Edits to a minibinder against a bacterial ricin-type lectin domain

The starting design was a 64-residue helical minibinder, modeled with its second helix, third helix and C-terminal tail against a bacterial ricin-type beta-trefoil lectin domain protein.

Target sequence: MKKLTFLTSMFFLLIFQASQASAEKVEITLVDQLNGILNGYCFDVAGGNRDIDISKGLQTHTCYSYRGELGEDQVFETTRFADHVLYMPNYDVCATLTGLEAGAKLGLATCNNSELQSISFSDSGKVSPVSAPDLCLTAGEETRFGRGGTSQHQIKTLTLEACSDDKSAYQTWRTRTYDDDPV

Starting binder: MIKFTPDMTLEELKESLKELGKLPDEERDKKMAELLDIVAENPEKFSKEQRAAISYFMKENKDD

In the binder's second helix, Asp29 paired with target Arg147, while Met32, Ala33 and Leu36 lay against target Gln152. In the third helix, Met58 rested on target Ile37, Gln152 and His153, and Lys59 reached target Asp73. In the tail, Lys62 formed salt bridges with target Asp44 and Asp73, Asp63 with target Arg147, and Asp64 with target Arg144.

All structures and changes in binding described here were computed, and none was measured. Each trial applied its edits to the best binder so far, the incumbent, and was compared with it.

In trial 1, the sequence containing D25H+D64A was predicted to bind more loosely. His25, in the second helix, lost steady contact with target Arg147. Ala64 gave up the tail's salt bridge to target Arg144 and its backbone hydrogen bonds to Gly47 and Gln59. Removing that carboxylate plausibly freed the end of the tail, although the edits were not tested apart.

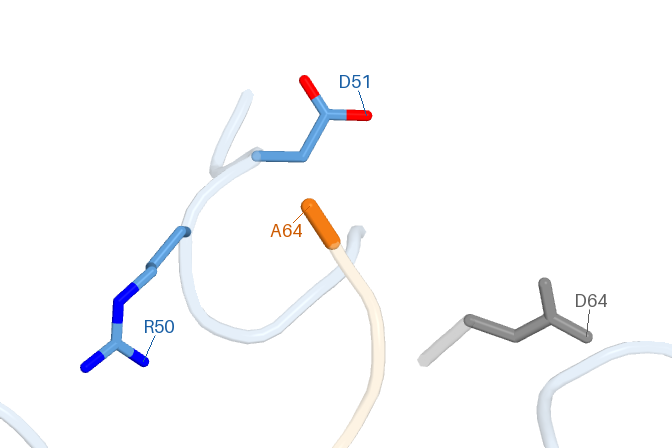
D64A near target Arg50 and Asp51, with the old binder laid onto the new pose, the old side chain gray, the new one orange and target residues blue. Dashes in these pictures mark polar contacts in a single prediction; only those that persist from model to model count as bonds in the text.

With R28Y+L36M+E60N in place in trial 2, the modeled binder underperformed the incumbent. Tyr28 removed a positive charge beside target Arg147 but only grazed it, and Met36 kept the leucine's partners. Asn60, in the third helix, left target Leu70, and binder Met58 lost its backbone hydrogen bond to target His153. These losses may have outweighed any relief of repulsion.

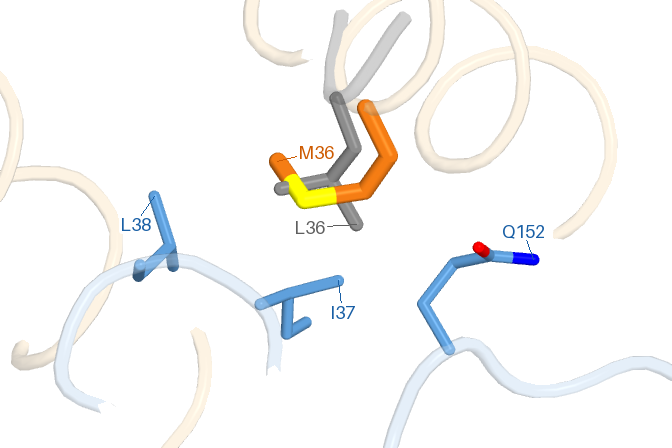
L36M with target Ile37, Leu38 and Gln152.

Trial 3 introduced M58Q+K59Y, and predicted affinity fell sharply. The binder could no longer be placed reliably. Glutamine put a polar amide where methionine had met target Ile37, and tyrosine could not supply the lysine's charge to target Asp73. Either change might have unseated the third helix.

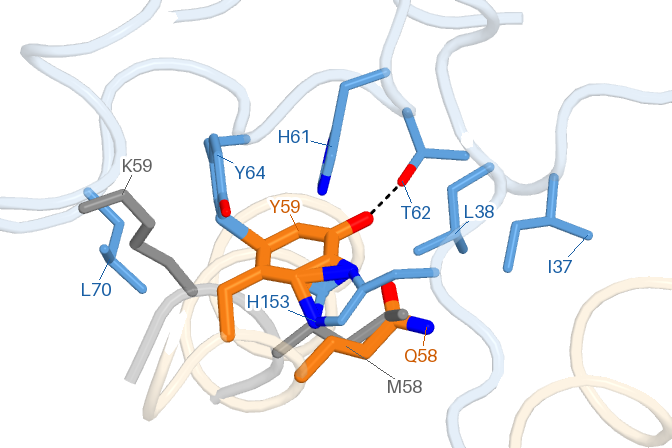
M58Q+K59Y with target Ile37, Tyr64, Leu70 and His153.

For L36M+K48R+R51Q, in trial 4, predicted binding was about flat. Met36 kept target Ile37 and Gln152 but left Leu38, which Gln51 now touched from the third helix. Arg48 traded target Tyr178 and Asp179 for a hydrogen bond to Asn39. The salt bridge to Asp179 therefore seemed replaceable.

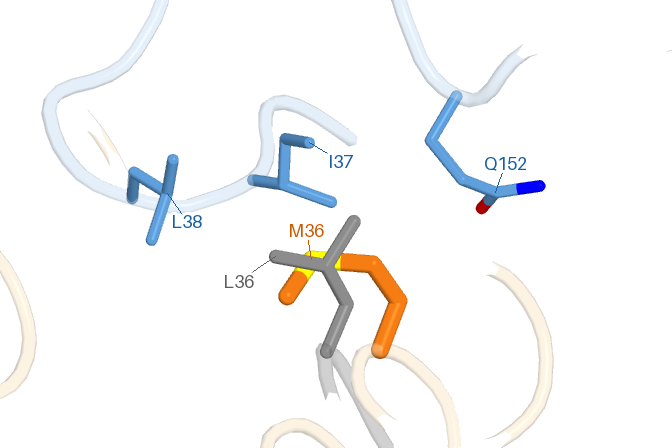
L36M beside target Ile37, Leu38 and Gln152.

The modeled complex in trial 5 suggested that A52N+D64N loosened binding. Asn52, in the third helix, exchanged contact with target Tyr178 for a hydrogen bond to Asn39. Asn64 retained the aspartate's shape without its charge, lost the salt bridge to target Arg144 and merely rested on Gly47. Together with trial 1, this hinted that the tail's end needed an acid.

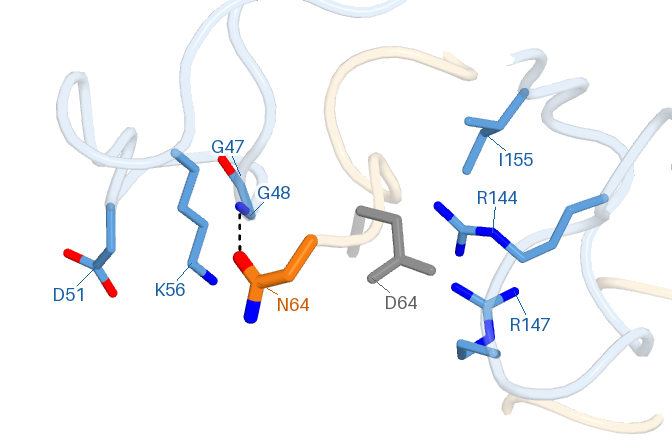
D64N with target Gly47, Arg144, Arg147 and Ile155.

When D25L+A33I+M58R was applied in trial 6, predicted binding weakened greatly, and no dependable pose emerged. Arginine brought a charge into the methionine's site between target Ile37 and His153, while isoleucine added bulk where Ala33 had met target Gln152. Neither could be separated from the loss of an acid near target Arg147.

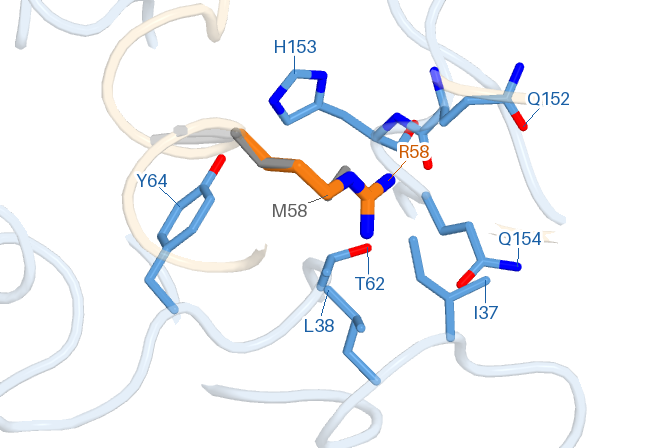
M58R laid onto the earlier design's pose, with target Ile37, Leu38, Gln152 and His153.

The trial 7 sequence, containing Y56K+K62R, was predicted to bind about as tightly as the incumbent. Lys56, in the third helix, hydrogen-bonded to target Tyr66 instead of leaning on Leu70. Arg62 preserved the salt bridges to target Asp44 and Asp73 and added a hydrogen bond to Tyr64. This acidic pocket apparently accepted either long, positive side chain.

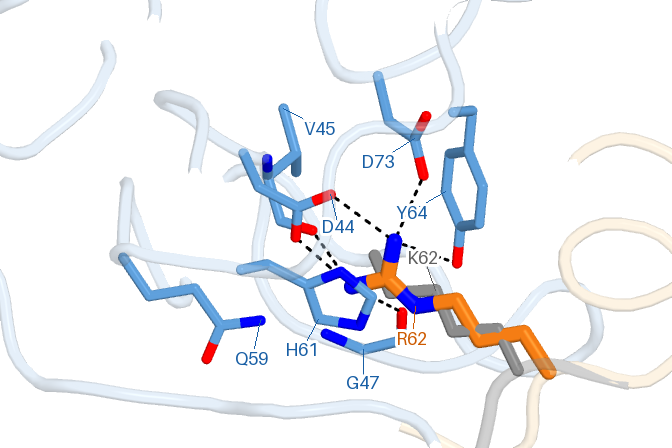
K62R with target Asp44, His61, Tyr64 and Asp73.

With R51S+Y56D+M58D in trial 8, the binder was predicted to fall far short of the incumbent. Its position became uncertain. Short, charged aspartates replaced the side chains covering target Leu70 and Ile37, and serine shortened the one near Leu38. The third helix probably lost too much nonpolar surface.

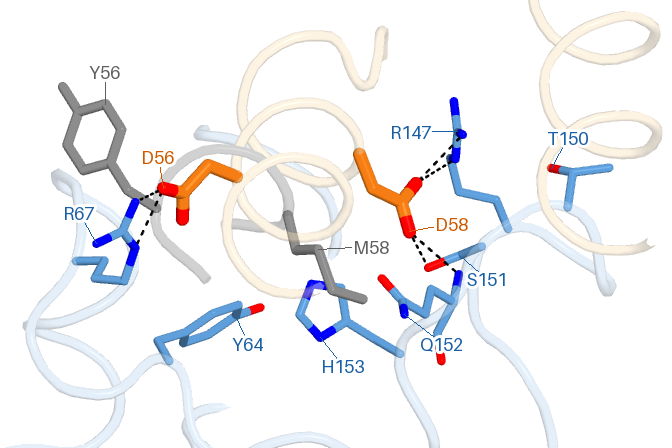
Y56D+M58D with target Tyr64, Arg67, Gln152 and His153.

Trial 9 brought R28K+A33Q+K59R+N61F, and predicted affinity was essentially neither raised nor lowered. Arg59 reproduced the lysine's contacts, including the salt bridge to target Asp73, as expected for a like-charged replacement. Gln33 gained a hydrogen bond to target Gln152, whereas Phe61 lost a backbone one to Arg147. Lys28 had no lasting partner. Gains and losses may have canceled.

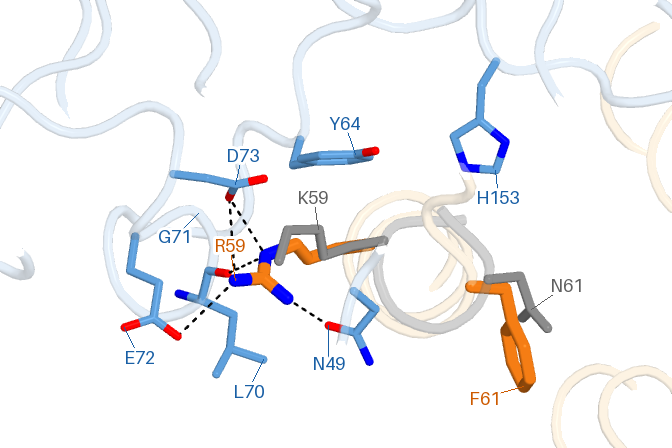
K59R+N61F with target Asn49, Tyr64, Asp73 and His153.

The prediction for R51L+Y56L+M58N, in trial 10, was that binding dropped steeply. No reliable pose was found. The leucines offered nonpolar surface to the region of target Leu38 and Leu70, but short, polar asparagine was a poor match for Ile37. Every replacement of Met58 so far had shared this outcome, implicating it without isolating it.

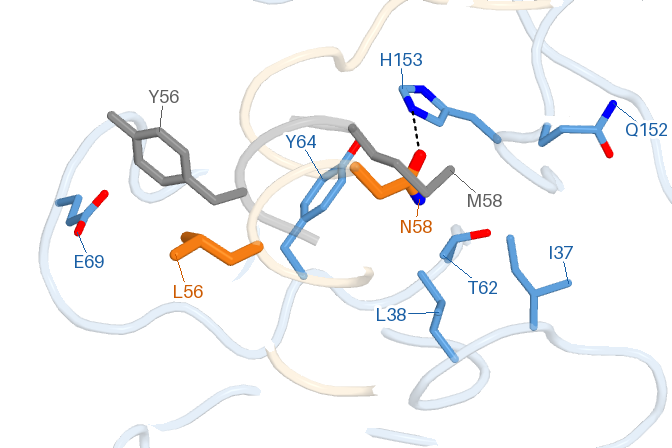
Y56L+M58N with target Ile37, Leu38, Tyr64 and His153.

In trial 11, the model suggested that R28W+E49D+R51Y loosened binding. Trp28 only brushed target Arg147 and His153. In the third helix, Asp49 found a salt bridge with target Arg67, and Tyr51 spread over Leu38, Pro182 and Val183. However, binder Lys59 and Asp64 lost hydrogen bonds to the backbone of target Leu70 and Gly47, respectively. New contacts at the edge may have disturbed the existing fit.

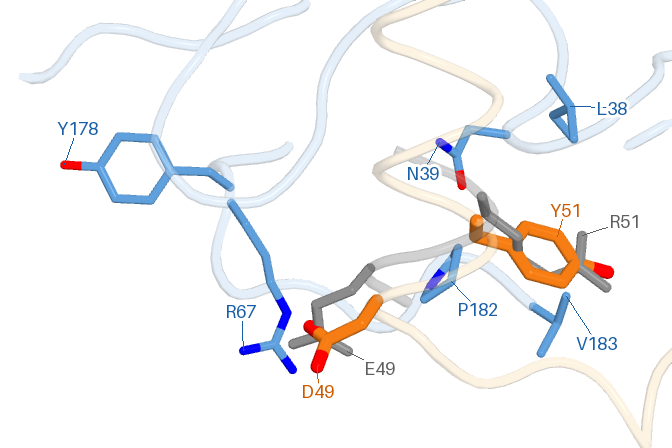
E49D+R51Y with target Leu38, Arg67, Pro182 and Val183.

When D25I+R51H+K62E was applied in trial 12, binding was predicted to strengthen. Ile25 lay against target Arg147, His51 settled on Leu38, and binder Arg28 no longer sat near the like charge of Arg147. Glu62 abandoned the salt bridges to target Asp44 and Asp73, hydrogen-bonding instead to Tyr64 and, through its backbone, to Arg147. The contacts did not readily explain a gain despite that loss. All three edits were carried into the new incumbent.

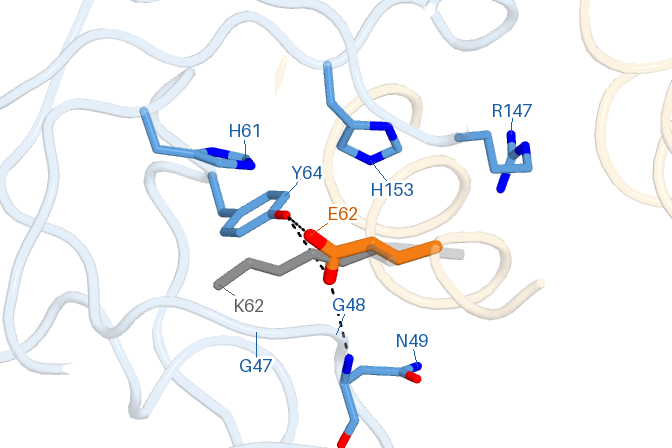
K62E with target His61, Tyr64, Arg147 and His153.

In trial 13, the sequence containing H51N+A52S+S55L+E62K was predicted to bind more tightly. The restored Lys62 regained target Asp44 and Asp73, and binder Asp64 recovered its salt bridge to target Arg144. Leu55, in the third helix, traded a hydrogen bond for nonpolar contact spanning target Leu38 and Tyr64. Asn51 only skimmed Leu38, and Ser52 moved from target Pro182 to Tyr178. Charge pairing and hydrophobic coverage could both have contributed. This became the incumbent.

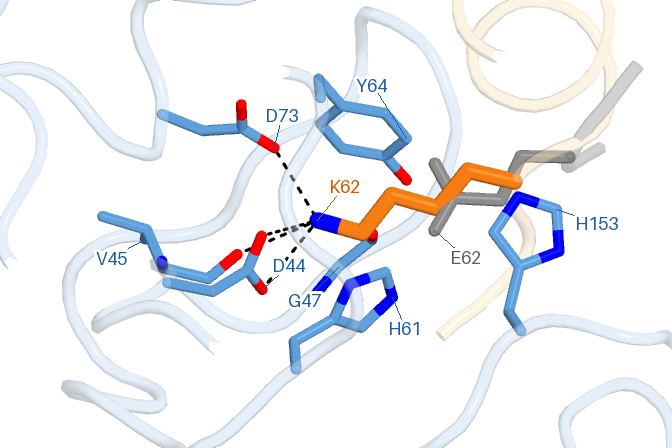
E62K with target Asp44, His61, Tyr64 and Asp73.

With A33V+K48A+D63L in place in trial 14, the binder was predicted to underperform the incumbent by a wide margin. Its placement was unreliable. Leucine could not maintain Asp63's salt bridge to target Arg147, alanine removed the long side chain reaching Tyr178, and branched valine may have crowded Gln152.

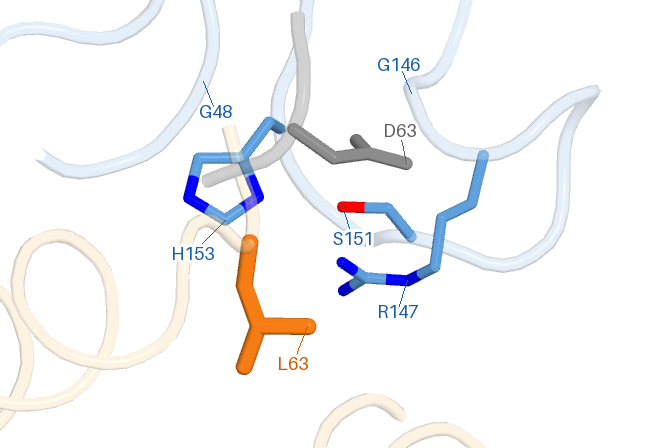
D63L laid onto the earlier design's pose, with target Gly146, Arg147 and His153.

Trial 15 tested L36Y+N51D+K59E+K62R, and predicted affinity was greatly lowered. Again no trustworthy pose resulted. Since Arg62 had been tolerated earlier, a likelier cause was Glu59, which put a negative charge where lysine had paired with target Asp73. The larger Tyr36 and charged Asp51, both at positions near target Leu38, might also have interfered.

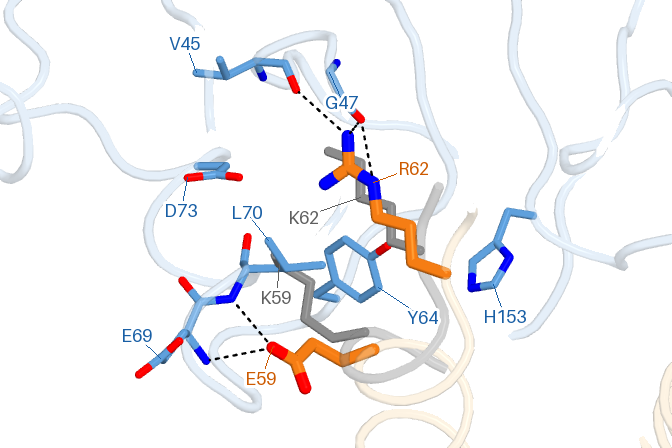
K59E+K62R with target Tyr64, Glu69, Leu70 and Asp73.

For K48L+D63Q, in trial 16, predicted binding was far down. Leu48 still touched target Tyr178 but lost the hydrogen bond to the Asp179 backbone. Gln63 stayed against target Arg147 without the salt bridge or hydrogen bond. The lost charge pair was a plausible cause, but both this trial and trial 14 also removed Lys48, so the two positions could not be disentangled.

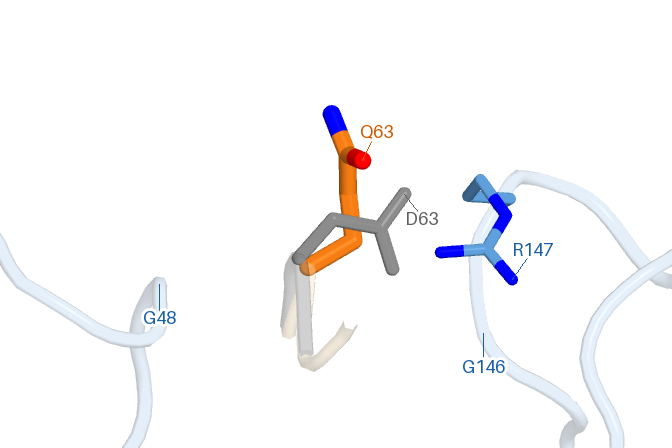
D63Q with target Gly48, Gly146 and Arg147.

The modeled complex in trial 17 indicated that D29E+S52T loosened binding greatly. Glu29 kept the negative charge, yet lost the salt bridge to target Arg147 and the hydrogen bond to Thr150. Thr52 shifted from target Tyr178 to Pro182. Binder Ala33 and Asn61 also lost their holds on target Gln152 and Arg147, respectively. One extra methylene may have spoiled a fit that depended on aspartate's length.

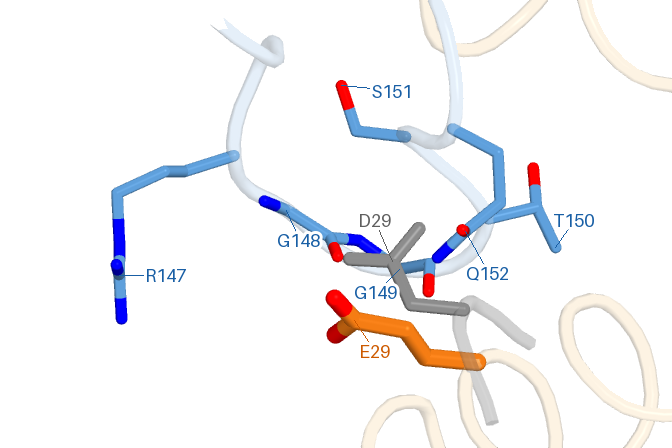
D29E with target Arg147, Thr150, Ser151 and Gln152.

When R28Q+E60L was applied in trial 18, binding was predicted to strengthen. Like the arginine before it, Gln28 had no steady partner, though it removed a positive charge from the helix facing target Arg147. Leu60 rested on target Leu70, which the glutamate had only brushed. Pairing two nonpolar side chains offered a reasonable explanation, though neither edit was tried alone. Both were kept.

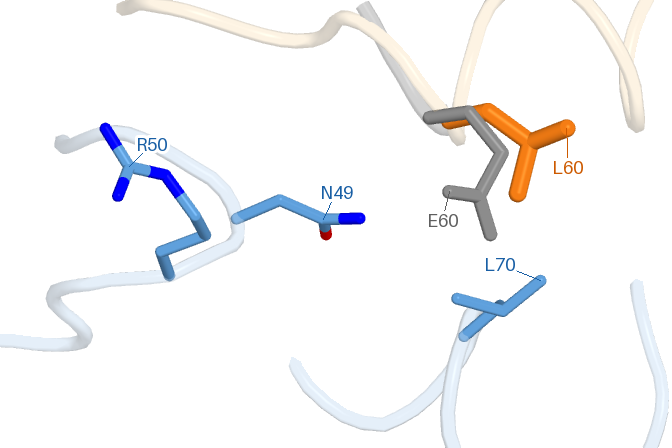
E60L with target Asn49, Arg50 and Leu70.

This last incumbent was the best design overall. It differed from the start by D25I+R28Q+R51N+A52S+S55L+E60L, had a confidently modeled interface and was predicted to bind far more tightly.

Final binder: MIKFTPDMTLEELKESLKELGKLPIEEQDKKMAELLDIVAENPEKFSKEQNSAILYFMKLNKDD

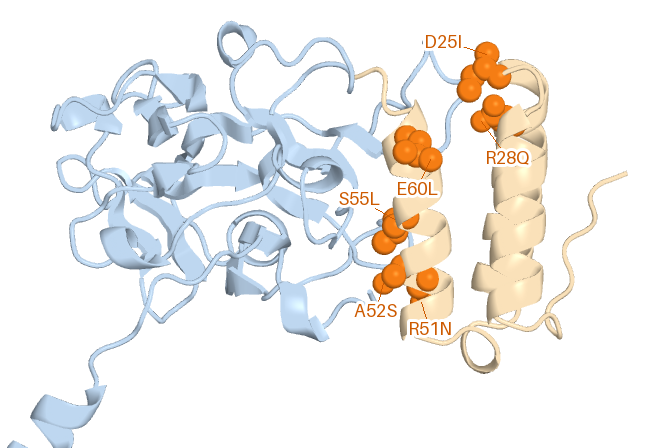
The whole final complex, with the target pale blue, the binder pale orange and side chains that differ from the start as orange spheres.

For this target, the predictions favored a nonpolar third-helix face flanked by matched charges. Binder Met58 covered target Ile37, Gln152 and His153, Leu55 covered Leu38 and Tyr64, and Leu60 covered Leu70. The second helix added Ile25 against target Arg147 and Leu36 against Ile37 and Leu38. Lysine or arginine suited position 59, facing target Asp73, and position 62, facing Asp44 and Asp73, although one improved design carried Glu62. Aspartate was favored at 29, for target Arg147 and Thr150, and at 64, for Arg144. Keeping Asp63 and Lys48 also looked prudent, though the final model showed no salt bridge from either.

The predictions disfavored polar or charged replacements for Met58, an acid or aromatic at 59, a longer acid at 29, and neutral residues at 63 or 64. Designs with aromatics at 28 also fared worse. Because every trial combined edits, these preferences remained inferences from groups of changes.